Scientist: How does a small protein grip an exposed strand edge, where backbone hydrogen-bonding groups lie among both greasy and charged side chains? That is the problem on this fibronectin type-III domain of human usherin.

The target is: GVSPPTWTKIDNLEDTIVLNWRKPIQSNGPIIYYILLRNGIERFRGTSLSFSDKEGIQPFQEYSYQLKACTVAGCATSSKVVAATTQGV

The starting minibinder, 70 residues long, is: SERRRRLLATIAAFTRKFFKRVGKNARLSVKEHDDGTVNIELHGPDELLDFNVPRSDAEAAAEAVRRELQ

Predicted structure:
């Protein structure tokens, strides 16, 4: 199976949230891609360990993220992180 | 400074909102990064709340979170 991916760093900027993660500790095969969900909606799919999320990001708002790490056998989902844009104008 | 006041107010407001969702069983953790920033994280049972702040603001930000825990 696949263990959940782990967040390493989340940068909460005025109009951007940058998410960084580490690949799962256990997997029964290569990770074929990660899926990043913001409030349940896919924002990124690919092999990178980082994504800079800018589209629709507003200051002083909360965004809920989850990450799936997928192999041919299936996906494991990270815990949910709520990232808030904390620096204004 | 005005920037710092806005940052701390935002942290307090979102922390209060988080507690309404998850209750008092949250744990605070602080993680420093090499780039001069700090993650301040509040871990609930099913979700975590994450702030990234400059190191210079980290003590004040953590205190703002702790004040809301009480």
């Amino acid at each position: 199976g696949v263990s959940p991916p782990t967040w390493t760093k989340i940068d909460n900027l005025e109009d951007t949230i940058v998410l960084n993660w580490r690949k799962p500790i256990q997997s029964n095969g290569p990770i074929i891609y990660y899926i990043l969900l913001r409030n349940g909606i896919e924002r990124f799919r690919g092999t990178s360990l980082s994504f800079s999320d800018k589209e629709g990001i507003q200051p002083f708002q909360e965004y809920s993220y989850q990450l799936k790490a997928c192999t041919v056998a299936g996906c494991a989902t990270s815990s949910k992180v709520v990232a808030a844009t904390t620096q204004g104008v | 400074s005005e920037r710092r006041r806005r940052l701390l107010a935002t942290i307090a407001a979102f922390t209060r909102k988080f507690f309404k969702r998850v209750g008092k069983n949250a744990r605070l953790s602080v993680k420093e990064h090499d780039d001069g920033t700090v993650n301040i994280e509040l871990h609930g049972p099913d979700e975590l709340l994450d702030f990234n702040v400059p190191r210079s603001d980290a003590e004040a930000a953590a205190e703002a979170v702790r004040r809301e825990l009480q």

Colleague: Every structure and binding effect here is computed, not measured. Each mutant is compared with the running best, initially the starting design, and an edit carries forward only if it improves on that.

Scientist: Binder F14, in helix 1, rests against target F60, Q61, E62 and A84. Does F14W make it bind better?

Colleague: No, predicted binding is far worse, and no reliable bound structure emerges. The larger ring may not fit the space among those residues.

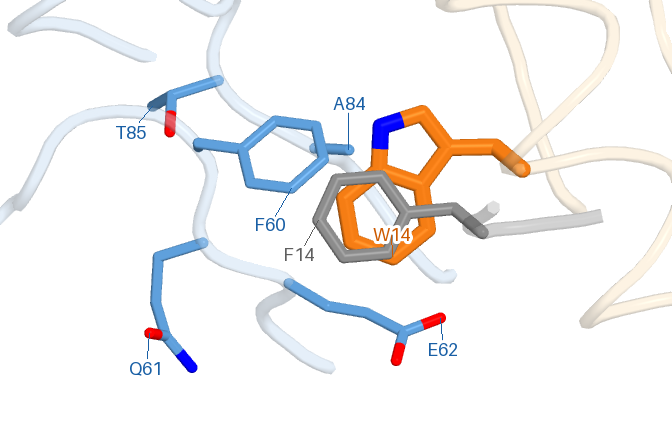
F14W beside target F60, Q61, E62 and A84, with the old side chain gray, the new one orange and target residues blue. Only one of the repeated predictions is pictured each time, with dashes for its possible hydrogen bonds; a bond that most other predictions lack is treated as absent in the text.

Scientist: Binder E47, in strand 3, lies against target K80 and forms a salt bridge with it. Should E47K go into affinity maturation?

Colleague: No, it seems to undermine predicted binding severely. The binder's placement is uncertain, but the edit probably turns attraction into repulsion.

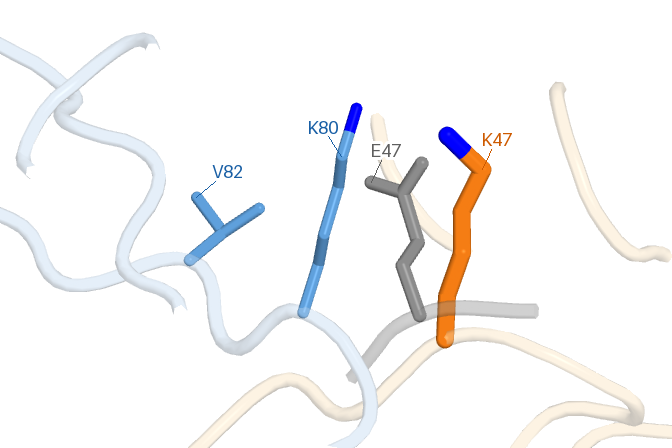
E47K with target K80 and V82.

Scientist: Binder K31, in strand 1, only grazes target T8. Assess whether K31L damages binding.

Colleague: It does; modelled binding suffers, and the docking becomes unclear. Such a faint contact doesn't explain the loss.

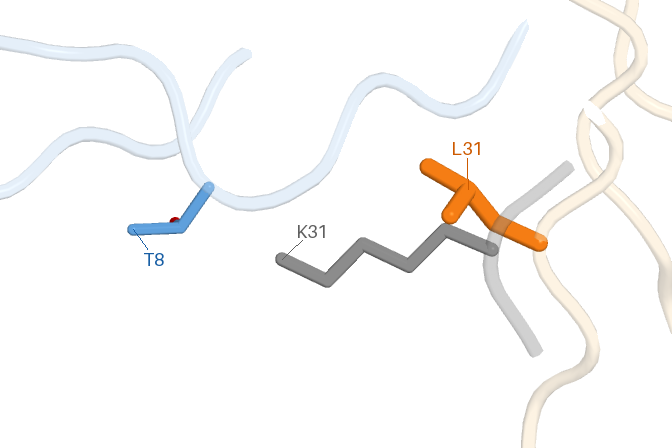
K31L beside target T8.

Scientist: Binder K17, in helix 1, touches target E62 and pairs with its charge. How does K17Y compare with the running best?

Colleague: It is predicted to fall far short, with no dependable complex. Tyrosine loses the charge pair, and its ring may also fit poorly.

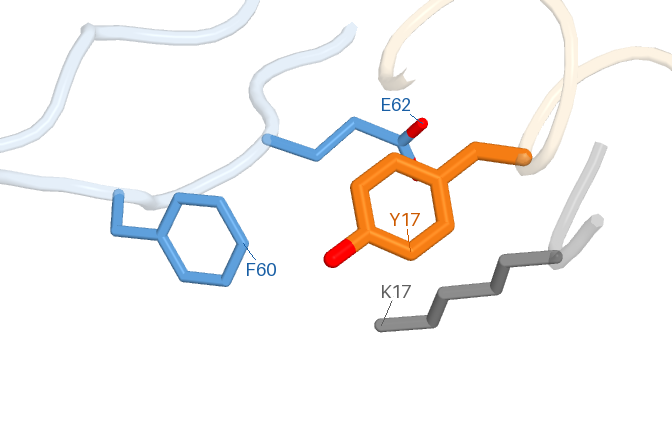
K17Y near target F60 and E62.

Scientist: E47Q neutralizes the binder's salt-bridge partner for target K80. It would impair recognition: true or false?

Colleague: True, predicted recognition drops sharply, leaving the arrangement unresolved. Glutamine is nearly glutamate's size, which suggests that the charge itself matters.

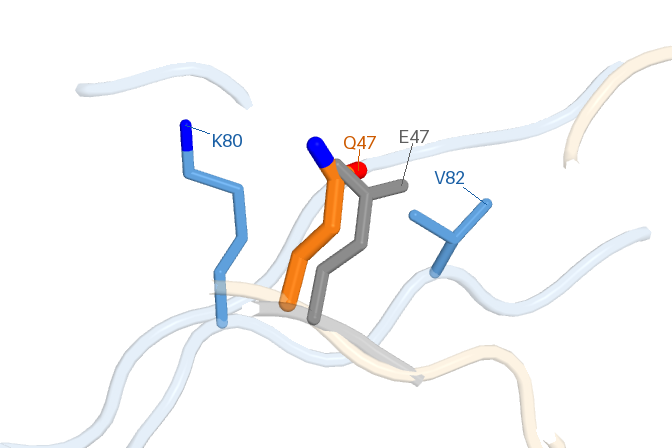
E47Q with target K80 and V82.

Scientist: Back at the binder lysine paired with target E62, does K17H improve binding?

Colleague: No, computed binding is much weaker, and the new contacts can't be trusted. Histidine is shorter and mostly neutral, so it probably can't replace that pairing.

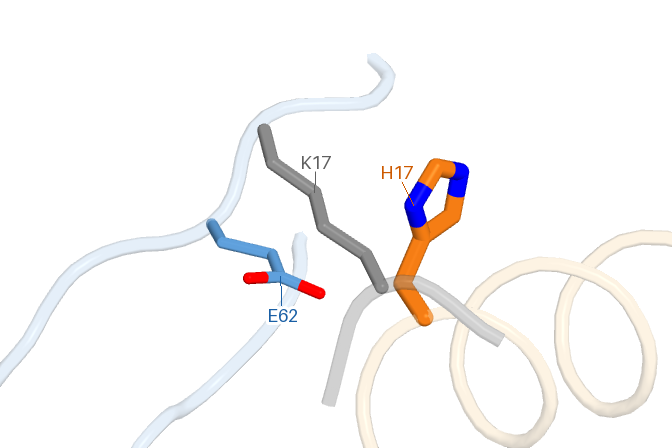
K17H beside target E62.

Scientist: E47R puts arginine where the binder's glutamate meets target K80. Should it go forward?

Colleague: No, it is expected to undermine binding badly, and no clear binding mode appears. As with lysine, a positive charge would presumably face another.

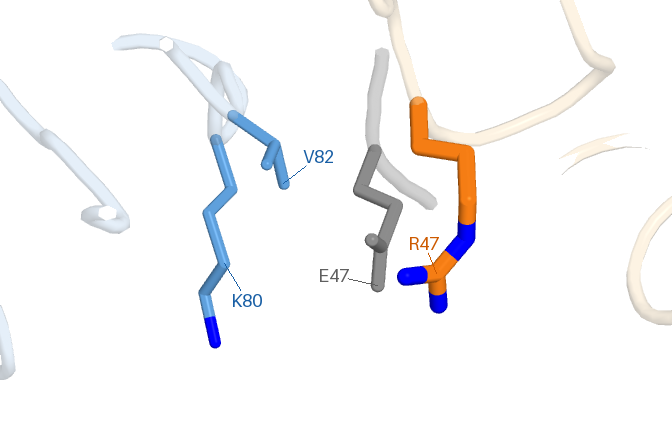
E47R with target K80 and V82.

Scientist: At that same position opposite target K80, assess whether E47P harms binding.

Colleague: It does; predicted binding suffers greatly, with the geometry in doubt. Proline removes the charge and may distort binder strand 3 just where it pairs with the target.

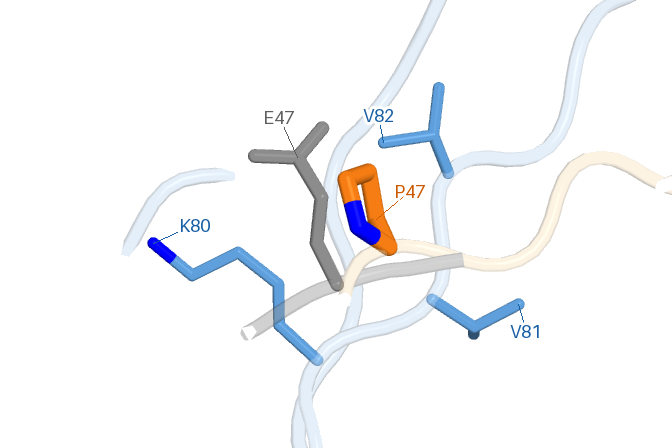
E47P near target K80, V81 and V82.

Scientist: Binder R21, in helix 1, also makes a salt bridge to target E62. Evaluate R21F against the running best.

Colleague: It probably underperforms by a wide margin, and the prediction can't place the binder securely. Phenylalanine offers a carboxylate no charge partner, which may be why.

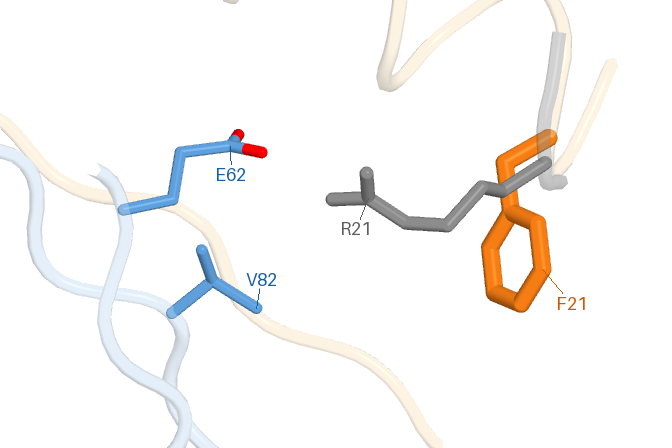
R21F laid onto the earlier design's pose, with target E62 and V82.

Scientist: Binder L49, in strand 3, sits against target V82. Is it true that L49I would impair recognition?

Colleague: True, modelled recognition is impaired, and no convincing complex forms. Both side chains are greasy and equal in size, so the position of the branch probably matters.

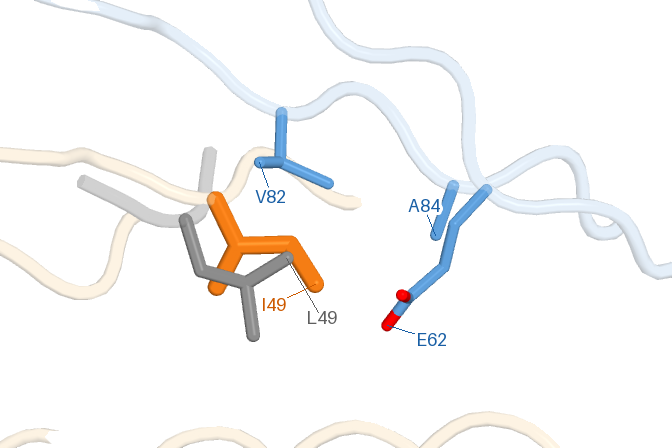
L49I with target E62, V82 and A84.

Scientist: Does R21H, replacing the binder arginine that pairs with target E62, help binding?

Colleague: No, it is predicted to bind far worse, in an uncertain orientation. Like phenylalanine, histidine lacks arginine's reach and steady charge, a plausible shared cause.

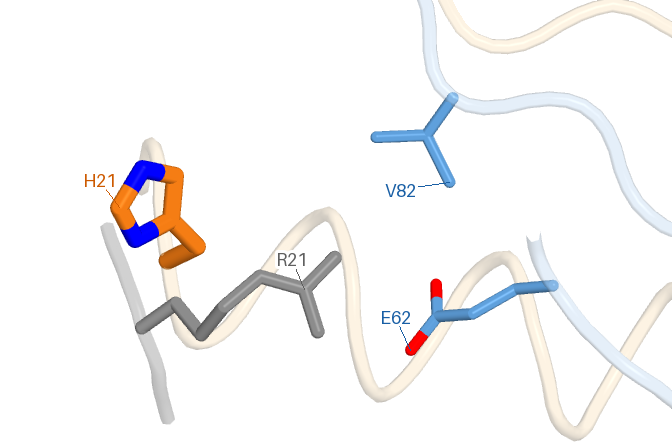
R21H near target E62 and V82.

Scientist: L49K changes the binder leucine resting on target V82. Does it belong in the maturation round?

Colleague: No, computed binding falls steeply, without a credible docked structure. A charged tip probably suits this greasy contact even less than a change of shape does.

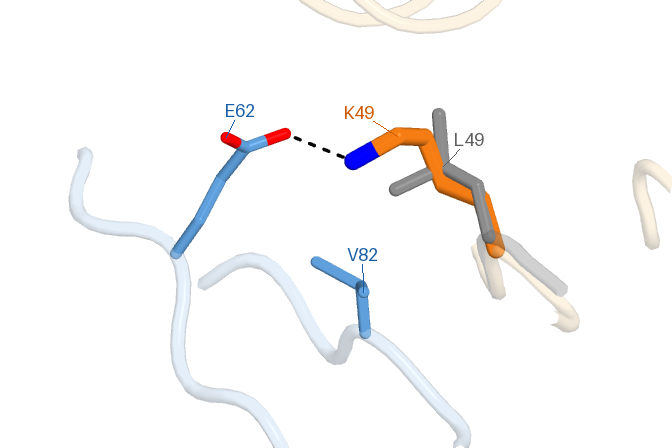
L49K with target E62 and V82.

Scientist: Assess whether F14L, replacing the binder ring against target F60, Q61, E62 and A84, damages binding.

Colleague: It does; predicted binding declines. The contacts are unresolved, but leucine may cover too little of that surface.

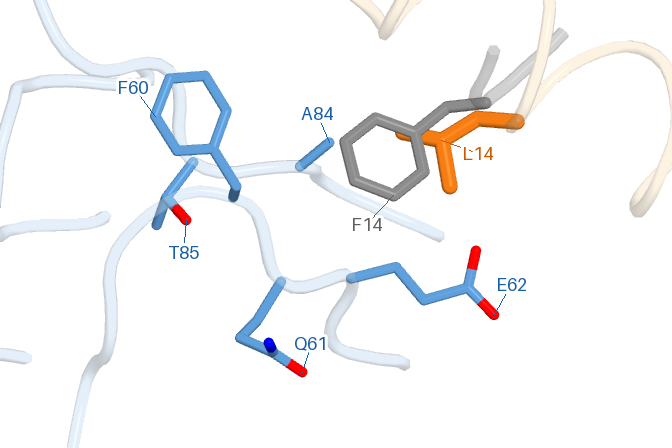
F14L beside target F60, Q61, E62 and A84.

Scientist: Evaluate E47W, at the binder's salt bridge to target K80, against the running best.

Colleague: It is expected to do far worse, with no settled placement. Bulk may contribute, but losing the negative charge is common to all these replacements.

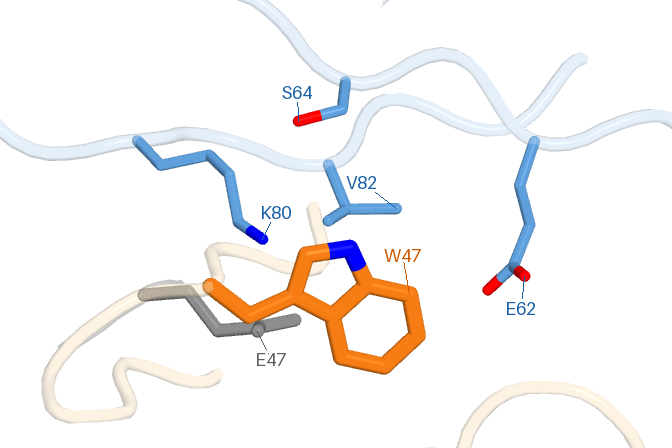
E47W laid onto the earlier design's pose, with target E62, S64, K80 and V82.

Scientist: Binder L48, in strand 3, makes backbone hydrogen bonds with target K80 and V82 and touches target V81. L48I would impair recognition: true or false?

Colleague: False; predicted recognition improves greatly, and this mutant becomes the running best. Binder I48 keeps the same contacts, while binder E47 gains one with target V82. Isoleucine branches close to the backbone and favors strands, so it may steady the pairing edge, though the contacts alone hardly explain so large a gain.

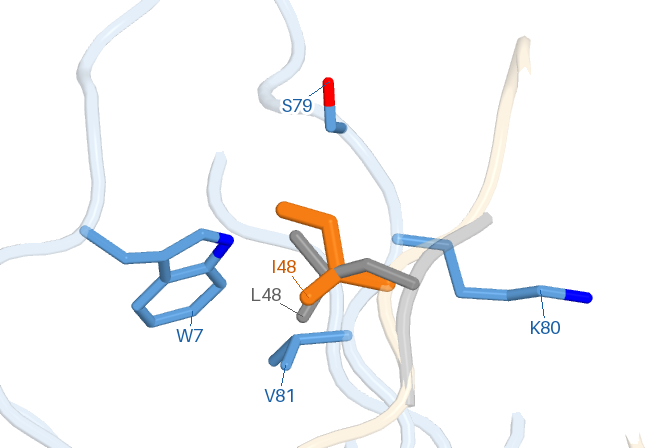
L48I with target W7, S79, K80 and V81.

Scientist: With L48I in place, binder F14 still meets target F60, Q61, E62 and A84. Does F14L improve binding in this setting?

Colleague: No, modelled binding is far worse. Of those four, leucine reaches only target E62. Binder K17 gains contact with that glutamate, but binder T10 loses target F60 and binder F51 loses target A84. The ring seems to help seat its neighbors too.

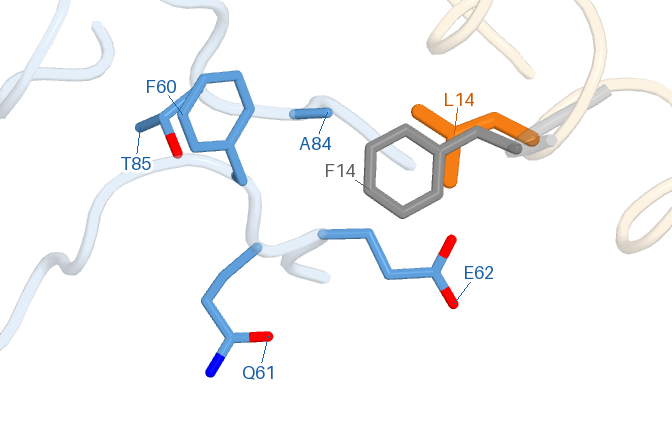
F14L in the L48I design, with target F60, Q61, E62 and A84.

Scientist: F14H offers a different ring to those same four target residues. Should it go forward?

Colleague: No, it seems to undermine predicted binding heavily, and the complex is poorly defined. Histidine is smaller and more polar. Taken with tryptophan and leucine, it suggests a site fitted to phenylalanine's size and flat, nonpolar face.

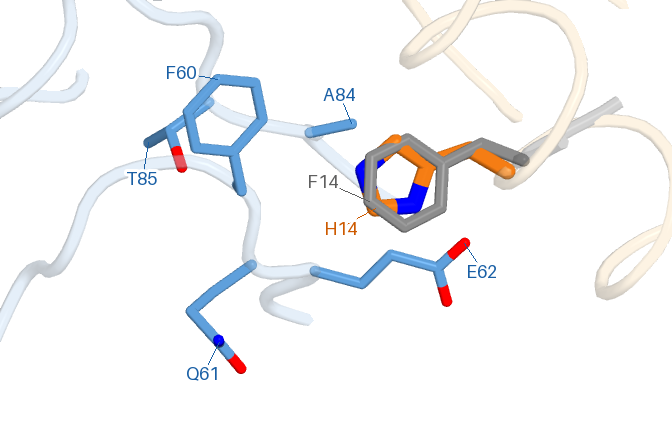
F14H beside target F60, Q61, E62 and A84.

Scientist: Binder D50, in strand 3, touches target I10 and shares a backbone hydrogen bond with target V82. Assess whether D50M damages binding.

Colleague: It doesn't; predicted binding improves, and the edit joins L48I in the running best. Methionine keeps both contacts and also reaches target K9 and V81. A flexible, nonpolar chain probably suits those carbon-rich surfaces better than a short acid.

Elsewhere, binder R6 meets target V89, binder A13 meets target F60, and binder T10 hydrogen-bonds to the backbone of target Q87. Binder D35 also no longer sits near the like charge of target D11. In exchange, binder L7 loses target T86, and binder K17 loses its salt bridge to target E62. The gain may therefore owe something to a wider resettling.

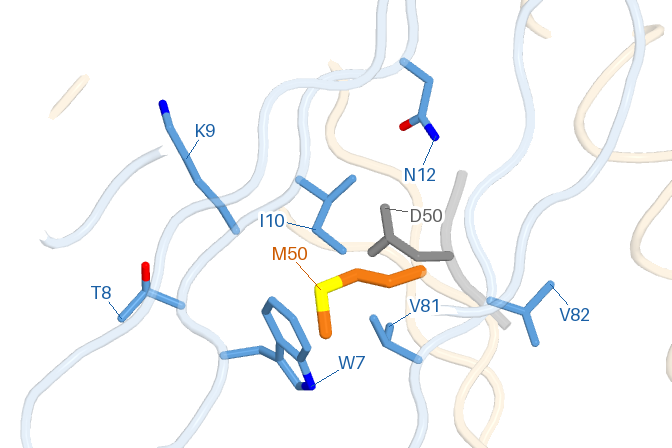
D50M with target K9, I10, V81 and V82.

Scientist: Binder N39, in strand 2, hydrogen-bonds to the backbone of target T8. How does N39Y compare with the running best?

Colleague: It is predicted to underperform badly, so it is dropped. Tyrosine bonds to the backbone of target T8 and K9 and leans on the latter, and binder H33 also bonds to the backbone of target T8. However, binder R6 loses target V89 and binder N52 loses target K9. The bulky ring may nudge the binder out of position, but the contacts don't clearly account for the size of the loss.

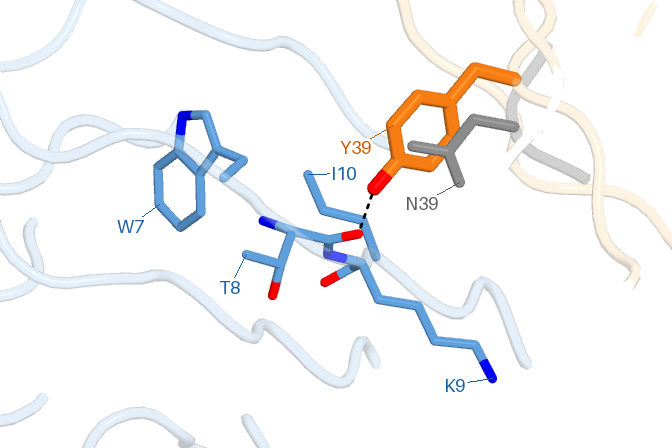
N39Y with target W7, T8, K9 and I10.

Scientist: Which design comes out best overall?

Colleague: The one carrying L48I and D50M. It is predicted to bind far better than the start, with a confidently modelled interface.

Its sequence is: SERRRRLLATIAAFTRKFFKRVGKNARLSVKEHDDGTVNIELHGPDEILMFNVPRSDAEAAAEAVRRELQ

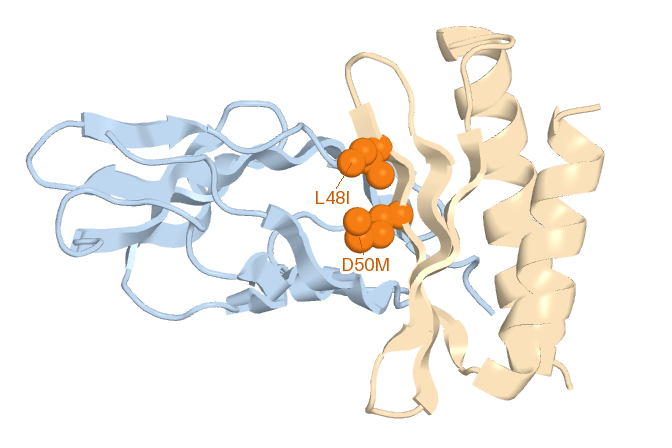
The final complex, with the target pale blue, the binder pale orange and the side chains changed by L48I and D50M as orange spheres.

Scientist: So what does this target want from a binder?

Colleague: The predictions favor a binder strand paired to the backbone of target K80 and V82, carrying nonpolar side chains of particular shapes. On the binder, that means isoleucine at 48, leucine at 49 against target V82, and methionine at 50 across target K9, I10 and V81. The same swap of leucine for isoleucine helps at 48 and hurts at 49, so each position needs judging separately.

From the helix, they favor binder F14 against target F60, Q61, E62 and A84. They also favor complementary charges, with binder E47 near target K80 and binder R21 paired with target E62. Binder K17 is preferred over tyrosine or histidine, although the best design does without its salt bridge.

On the binder, they disfavor removing the charge at 21 or 47, adding one at 49, resizing the side chain at 14, and placing leucine at 31 or tyrosine at 39, even though that tyrosine adds hydrogen bonds.